Designing a nanobody against an XRE family transcriptional regulator

The target, an XRE family transcriptional regulator from unclassified Caudoviricetes: MSIRTQLCNIVKDLKQEYKLTYDDIVTLGEGAYHKSQLVSVIKHNGNNVSVEVITDIINSLGCSVEVHTRNRSDLQRVKKRLETLVSKG

The starting nanobody, numbered sequentially along its chain: QVQLVESGGGLVQAGGSLRLSCAASGSIFYTNPVGWYRQAPGKQRELVAAIEFNTIYIYADSVKGRFTISRDNAKNTVYLQMNSLKPGDTAVYYCNLRRYTGDGSTNYWGQGTQVTVSS

Predicted structure:
Amino acid sequence: MSIRTQLCNIVKDLKQEYKLTYDDIVTLGEGAYHKSQLVSVIKHNGNNVSVEVITDIINSLGCSVEVHTRNRSDLQRVKKRLETLVSKG
Amino acid sequence: QVQLVESGGGLVQAGGSLRLSCAASGSIFYTNPVGWYRQAPGKQRELVAAIEFNTIYIYADSVKGRFTISRDNAKNTVYLQMNSLKPGDTAVYYCNLRRYTGDGSTNYWGQGTQVTVSS
């Protein structure tokens, strides 16, 4: 499941759990996003809506998003590869 | 069917810590969304923390920096480490697991564990 879909699911879940209307959420957004974007997140998996906007919706609902990397050894491998590439220059 | 049982609640002084555990019957797939919600008397149940597919972590702003959600899929257990507790954290804490089906989702809830923070 894509990160976009995961974030959209969070918005759907919070809307349902908090029993909020579309207009309630747009009001909480204080101009950070439009109702058409919210409709897209709820009904169309965020089609043509940036991840930043979806995160803004989540923030307006009183929550924060963290993205956790799965494997720190992958980062170390990437850094080692970069060092190798730069030394060949 | 999935059954969830919370434990670790209790009475604690403000500034203290508690660790909540949620044991699931059956296998927890590491991609299943899991979370903790809380409900204080007379208030609507609210999200505290959630893990979406092992990558996206969600925290309520009121607990960010103080609470940490984690999961141990080998033990079928979800945890909530609660530090710097405040009287406003007093609530019944519920474990939640969501299992997606082809055309929807099913939510599973535990019975809750009471957390009481005294001043």

All structures here are computer models, and the effects on binding are predicted from their interfaces rather than measured.

Q: What do the mutations T31D in CDR1 and I58V in CDR2 do to the starting nanobody?

A: They are predicted to improve binding, and this variant becomes the template for further mutations. Binder position 31 has no steady contact before or after. The smaller V58 still rests against target I10 and C63 but gives up V65, which binder I56 now reaches. These modest shifts do not clearly explain the gain.

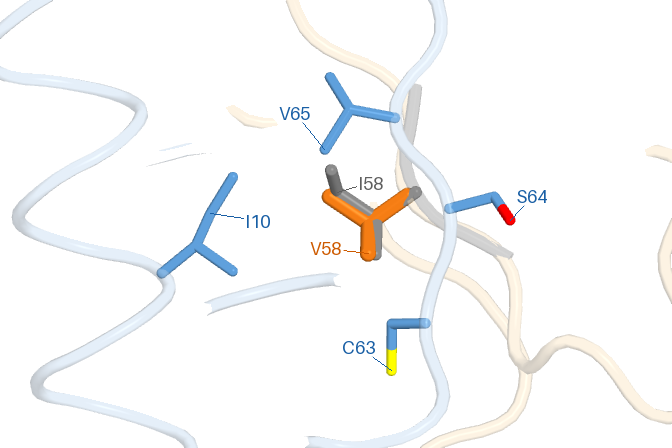
I58V near target I10, C63 and V65, with the old side chain gray, the new one orange and target residues blue. In every panel, a dashed line is a polar contact in that particular model; the text counts only contacts that most of the models share.

Q: How does the template respond to T55S and Y59K, both in CDR2?

A: The pair is expected to hurt, so the template stays. Both positions keep their backbone hydrogen bonds to the target's strand, at H68 and S64 respectively. But K59 loses the tyrosine's contact with target E66, forming no salt bridge in return, and binder D61 and K64 let go of target S64. The missing ring may be the larger cost.

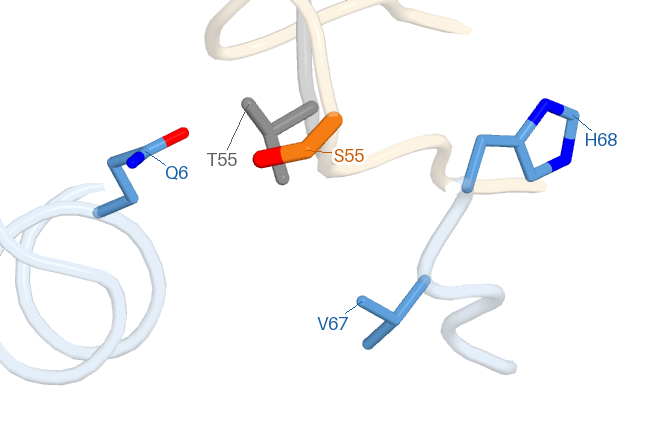
T55S beside target Q6, V67 and H68.

Q: What about more bulk in CDR2, with T55W and V58L?

A: This variant is a poorer predicted binder and is dropped. W55 keeps only the backbone bond to target H68, and L58 meets the same target I10 and C63 as valine did. Binder I56 loses target V65. The extra volume apparently finds nothing new to fill.

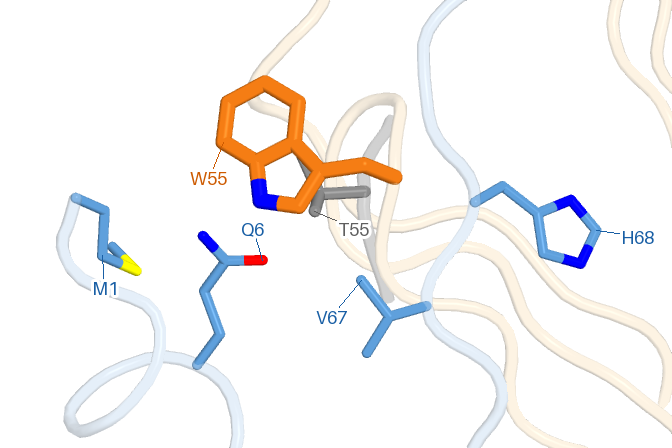
T55W with target M1, Q6, V67 and H68.

Q: What follows from E52Y in CDR2 together with R98K in CDR3?

A: They are predicted to strengthen binding greatly, and both enter the template. Binder E52 held its negative charge close to target D13. Y52 instead donates a hydrogen bond to D13 and lies along N9 and I10 on the same helix. K98 still touches D13, though without arginine's salt bridge. Trading repulsion for a hydrogen bond is the likely benefit, but the mutations are not tested apart.

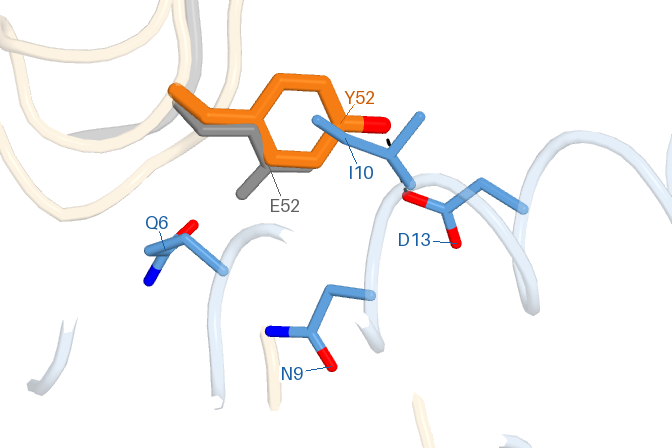
E52Y facing target Q6, N9, I10 and D13.

Q: Suppose two isoleucines become threonines, through I28T in CDR1 and I56T in CDR2?

A: Predicted binding is about the same, and the template is kept. Binder position 28 has no steady contact either way. I56 nestled against target I3, Q6 and L7, whereas T56 hydrogen-bonds to Q6. The polar contact may make up for the lost packing.

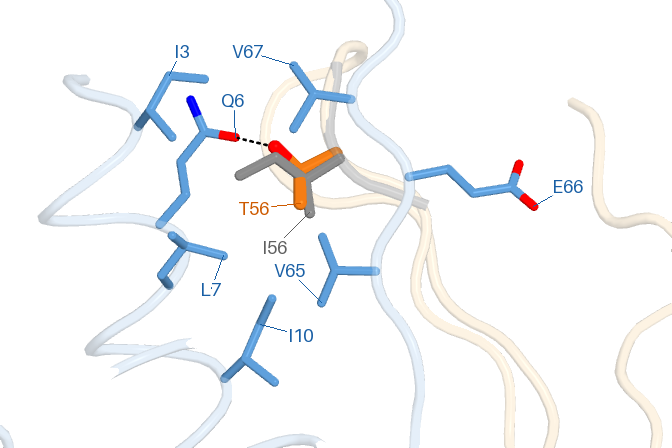
I56T among target I3, Q6, L7 and V65.

Q: What happens when two tyrosines turn aliphatic, with Y59I in CDR2 and Y100L in CDR3?

A: The mutations are predicted to impair binding and are not kept. I59 retains the backbone bond to target S64 and leans on that residue, but no longer reaches E66. L100 loses the tyrosine's contact with target N9 and its hydrogen bond to D13. This variant alone cannot tell us which loss matters.

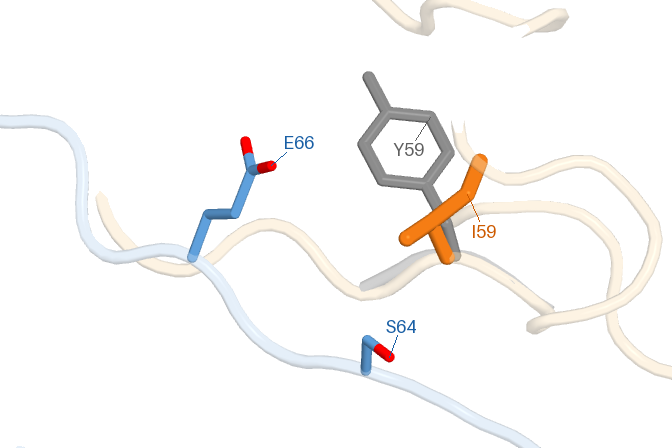
Y59I beside target S64 and E66.

Q: And if the pair is Y57F in CDR2 and Y100Q?

A: The expected effect is neutral, so the template stands. F57 preserves the backbone bond to target E66 and the contact with H68, suggesting the hydroxyl is dispensable. Q100 makes no steady contact, while target E17 trades binder R45 and W109 for N107. Since losing Y100 is tolerated here, suspicion for the previous result shifts toward Y59I.

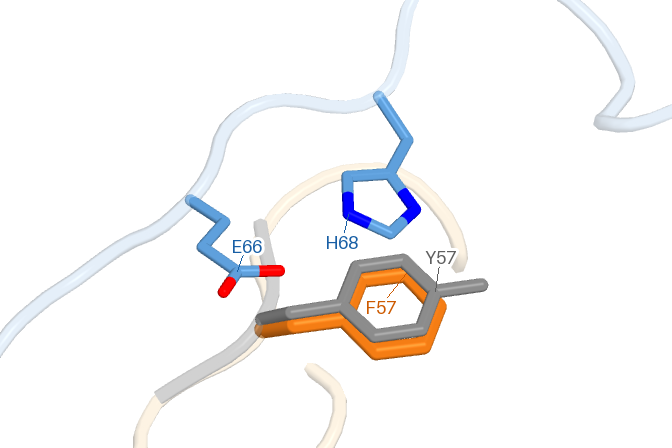
Y57F next to target E66 and H68.

Q: How do Y57R and the CDR3 mutation K98V compare with the template?

A: They leave predicted binding essentially unchanged and are not adopted. R57 makes the same backbone bond to target E66 and still lies against H68. V98 touches target D13 as lysine did. A positive charge at binder position 98 therefore looks optional.

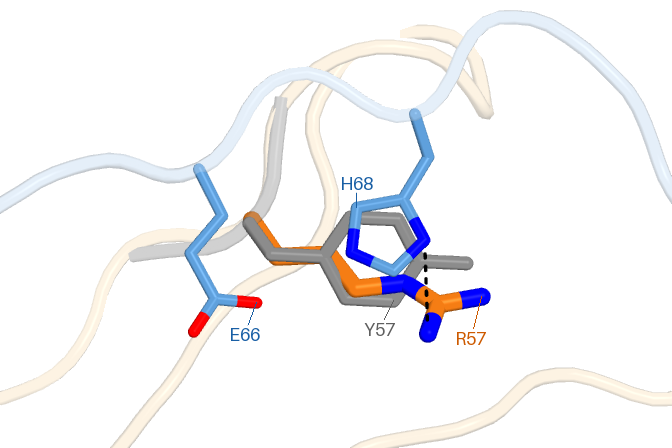
Y57R alongside target E66 and H68.

Q: What comes of F53G and T55I, close together in CDR2?

A: Together they are predicted to stabilize the complex, and the variant becomes the template. G53 gives up the ring's contacts with target M1 and Q6, but its backbone hydrogen-bonds to Q6. I55 keeps the backbone bond to target H68 and adds packing against I3, V67 and H68. Binder D31 now touches M1. Glycine may let the loop settle while isoleucine covers a hydrophobic patch, though their shares cannot be separated.

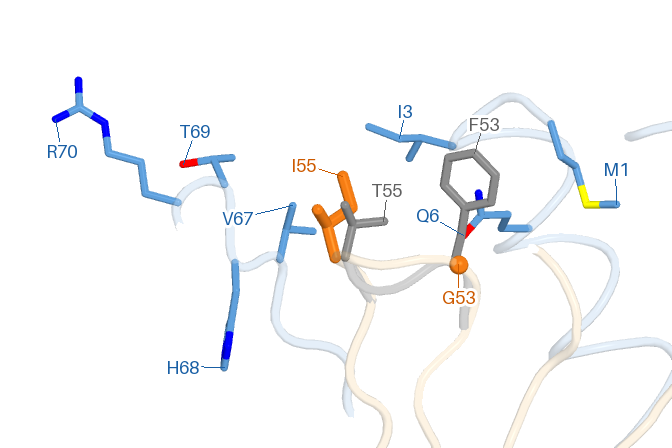
T55I and F53G near target M1, I3, Q6, V67 and H68.

Q: What is the effect of Y52R with G53N?

A: This is a much poorer predicted binder, and it is discarded. R52 forms a salt bridge with target D13 but loses the ring's packing against N9 and D13. N53 only grazes target Q6, without glycine's backbone bond, and binder I55 loses its packing with target I3 and H68. The salt bridge apparently cannot repay the disturbance to the loop.

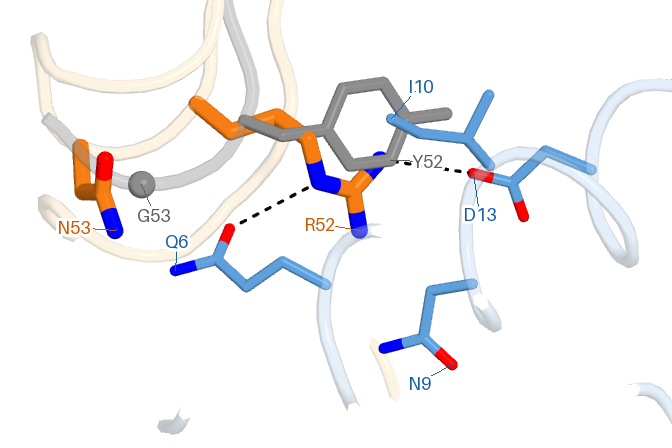
Y52R and G53N with target Q6, N9, I10 and D13.

Q: What if Y52F is combined with S105N in CDR3?

A: The combination is predicted to weaken binding, so the template remains. F52 still lies along target N9 and I10 and adds Q6, but without a hydroxyl it cannot bond to D13. N105 does hydrogen-bond to D13, which serine merely brushed. That new bond seems not to replace the tyrosine's.

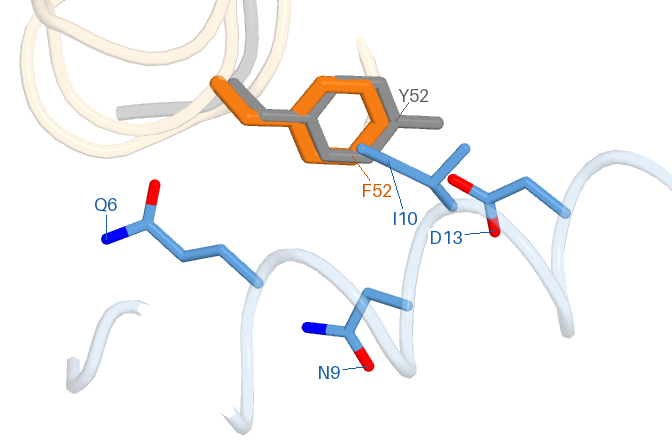
Y52F opposite target Q6, N9, I10 and D13.

Q: Where do I56S and K98Y take the design?

A: They are expected to hurt and are set aside. S56 hydrogen-bonds to target Q6 but abandons I3 and L7. Y98 keeps target D13 and gains a hydrogen bond to E17, while binder E46 loses target Y18 and binder I55 loses packing with H68. Threonine at 56 shed the same hydrophobic contacts without a predicted penalty, so that loss alone is an incomplete explanation.

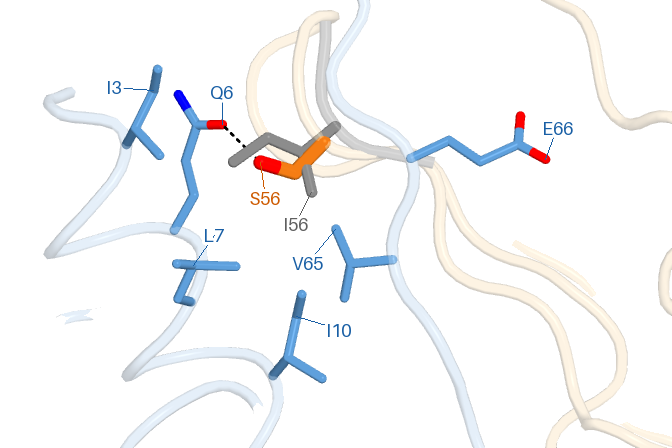
I56S amid target I3, Q6, L7 and I10.

Q: What about the conservative mutations I55L and I56V?

A: Predicted binding hardly moves, and the template keeps its isoleucines. L55 retains target I3 and the backbone bond to H68, but loses packing with V67 and H68. V56 holds target I3 and Q6 without L7. Binder K98 takes over from R45 in the salt bridge to target E17. These positions seem to allow some variation in aliphatic shape.

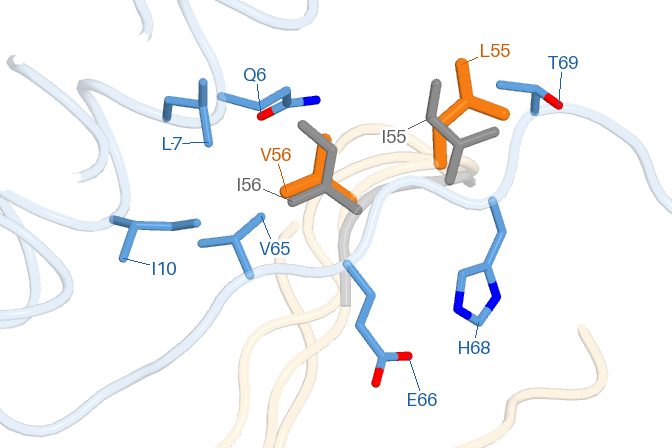
I55L and I56V near target Q6, L7, V65 and H68.

Q: How does the nanobody fare with Y52D and Y100N?

A: The pair is predicted to destabilize the complex severely and is rejected. D52 turns to target Q6, leaving N9, I10 and D13, and N100 only skims M1. Target D13 thus loses both tyrosine hydrogen bonds. Because Y100 was replaceable earlier, the short, acidic side chain at 52 is the likelier cause.

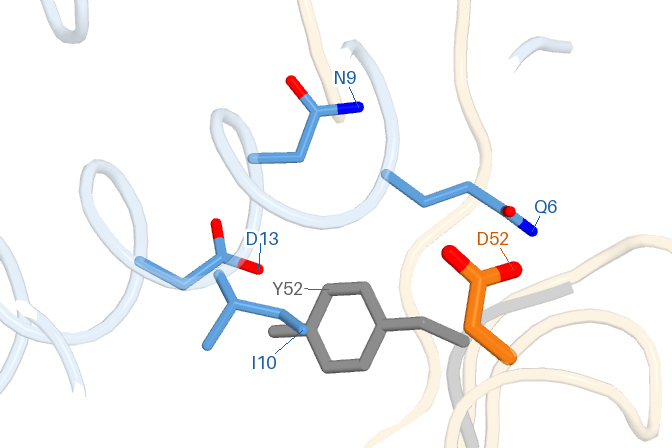
Y52D with target Q6, N9, I10 and D13.

Q: What do two asparagines, Y52N and I56N, bring?

A: They are expected to hurt badly, and the template is unchanged. N52 touches target I10 and bonds to the backbone of Q6, but misses N9 and D13. N56 bonds to target Q6 and touches V65, leaving I3 and L7. New bonds to Q6 appear to be poor compensation for stripping the helix of its larger partners.

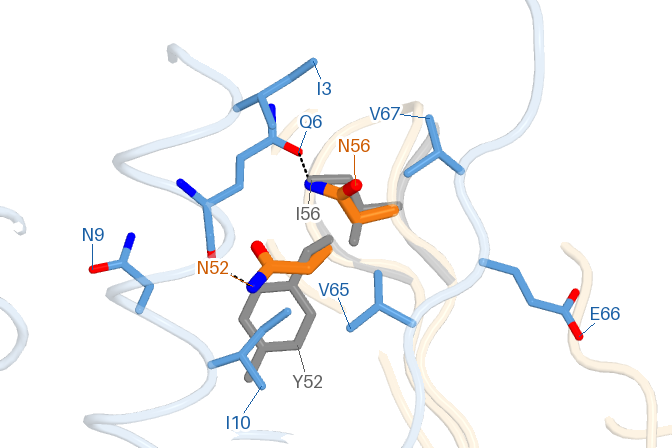
I56N and Y52N near target I3, Q6, N9, I10 and V65.

Q: What happens when Y57R and Y100L, each seen before, come together?

A: The variant is neither a better nor a poorer predicted binder, so it is not carried forward. R57 again preserves the contacts with target E66 and H68. L100 leaves target N9 and D13 and only brushes M1, while E17 swaps binder R45 for K98 and N107. This adds to the case that Y59I drove the earlier decline.

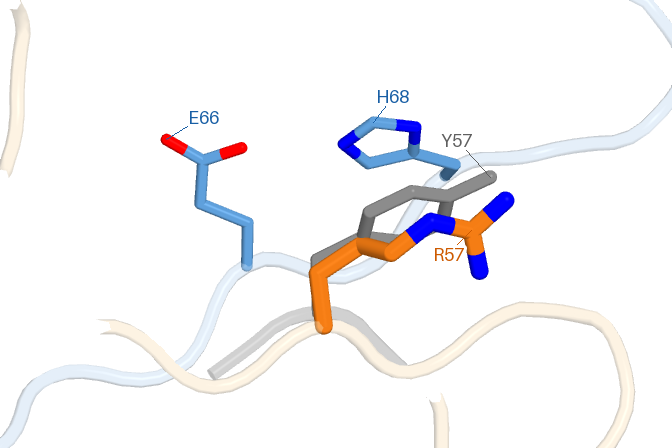
Y57R by target E66 and H68.

Q: What does Y52F do in the company of Y59V?

A: The two are predicted to impair binding sharply and are left out. F52 keeps target N9 and I10 but loses D13. V59 keeps the backbone bond to target S64 but loses E66. Each echoes a loss seen in an earlier variant, and the costs plausibly add up.

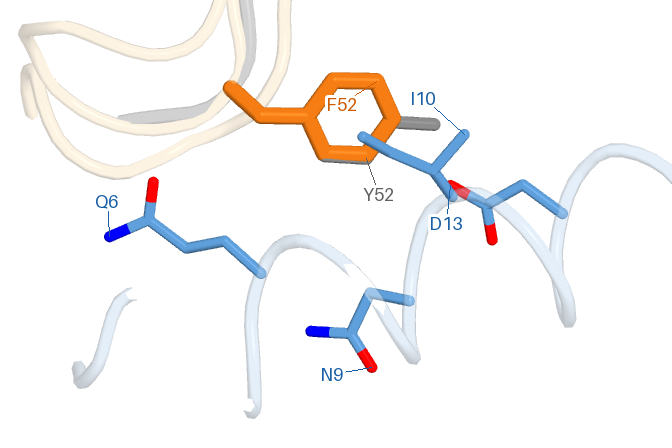
Y52F beside target N9, I10 and D13.

Q: What is the result of I55L with V58G?

A: Binding is predicted to weaken greatly, and the template stays. The nanobody shifts on the target. G58 bonds to target S64 through its backbone but has no side chain for I10 and C63. L55 loses the backbone bond to target H68, and binder Y52 leaves D13. Since I55L was tolerated alongside I56V, the gap at 58 probably causes the slip.

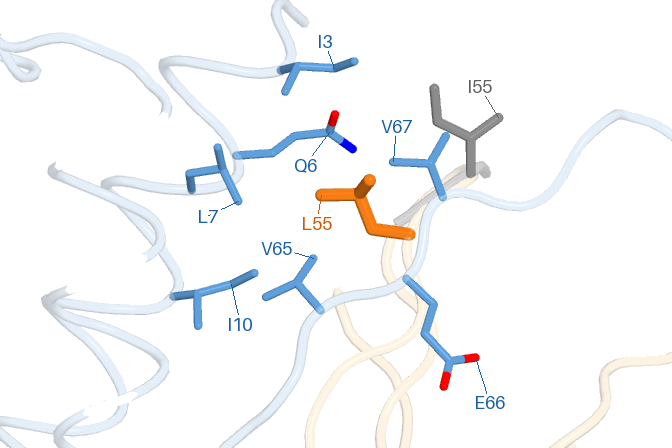
I55L among target I3, Q6, V65 and V67.

The best design carries T31D, E52Y, F53G, T55I, I58V and R98K, and is a far better predicted binder than the start, with a confidently modelled interface.

Its sequence: QVQLVESGGGLVQAGGSLRLSCAASGSIFYDNPVGWYRQAPGKQRELVAAIYGNIIYVYADSVKGRFTISRDNAKNTVYLQMNSLKPGDTAVYYCNLKRYTGDGSTNYWGQGTQVTVSS

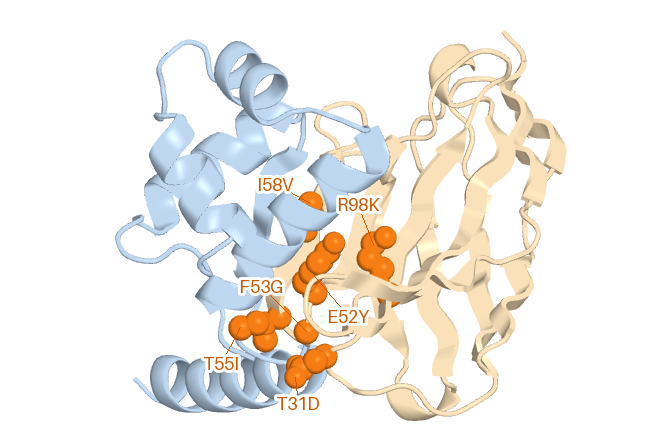
The final complex, with the target pale blue, the binder pale orange and side chains that differ from the start as orange spheres.

So what does this target want? The predictions favor a nanobody that pairs with its strand and covers the neighboring helix. Binder positions 55, 57, 59 and 61 make backbone bonds to target H68, E66, S64 and G62. Framework residues Y37 and Q44 through L47, never mutated here, meet target L14, E17 and Y18.

Among side chains, the predictions favor tyrosine at binder position 52, with a ring for target N9 and I10 and a hydroxyl for D13, and tyrosine at 59 to reach target E66. Every variant replacing either is a poorer predicted binder, although each also carries another mutation. They also favor valine at 58 against target I10 and C63, and glycine at 53 paired with a branched aliphatic residue at 55. Isoleucine suits 56, where valine and threonine are tolerated. Binder positions 57, 98 and 100 are more forgiving.

The models argue against an acidic residue at 52, emptying position 58, adding bulk that finds no partner, and trading broad packing for a salt bridge or extra hydrogen bonds to target Q6.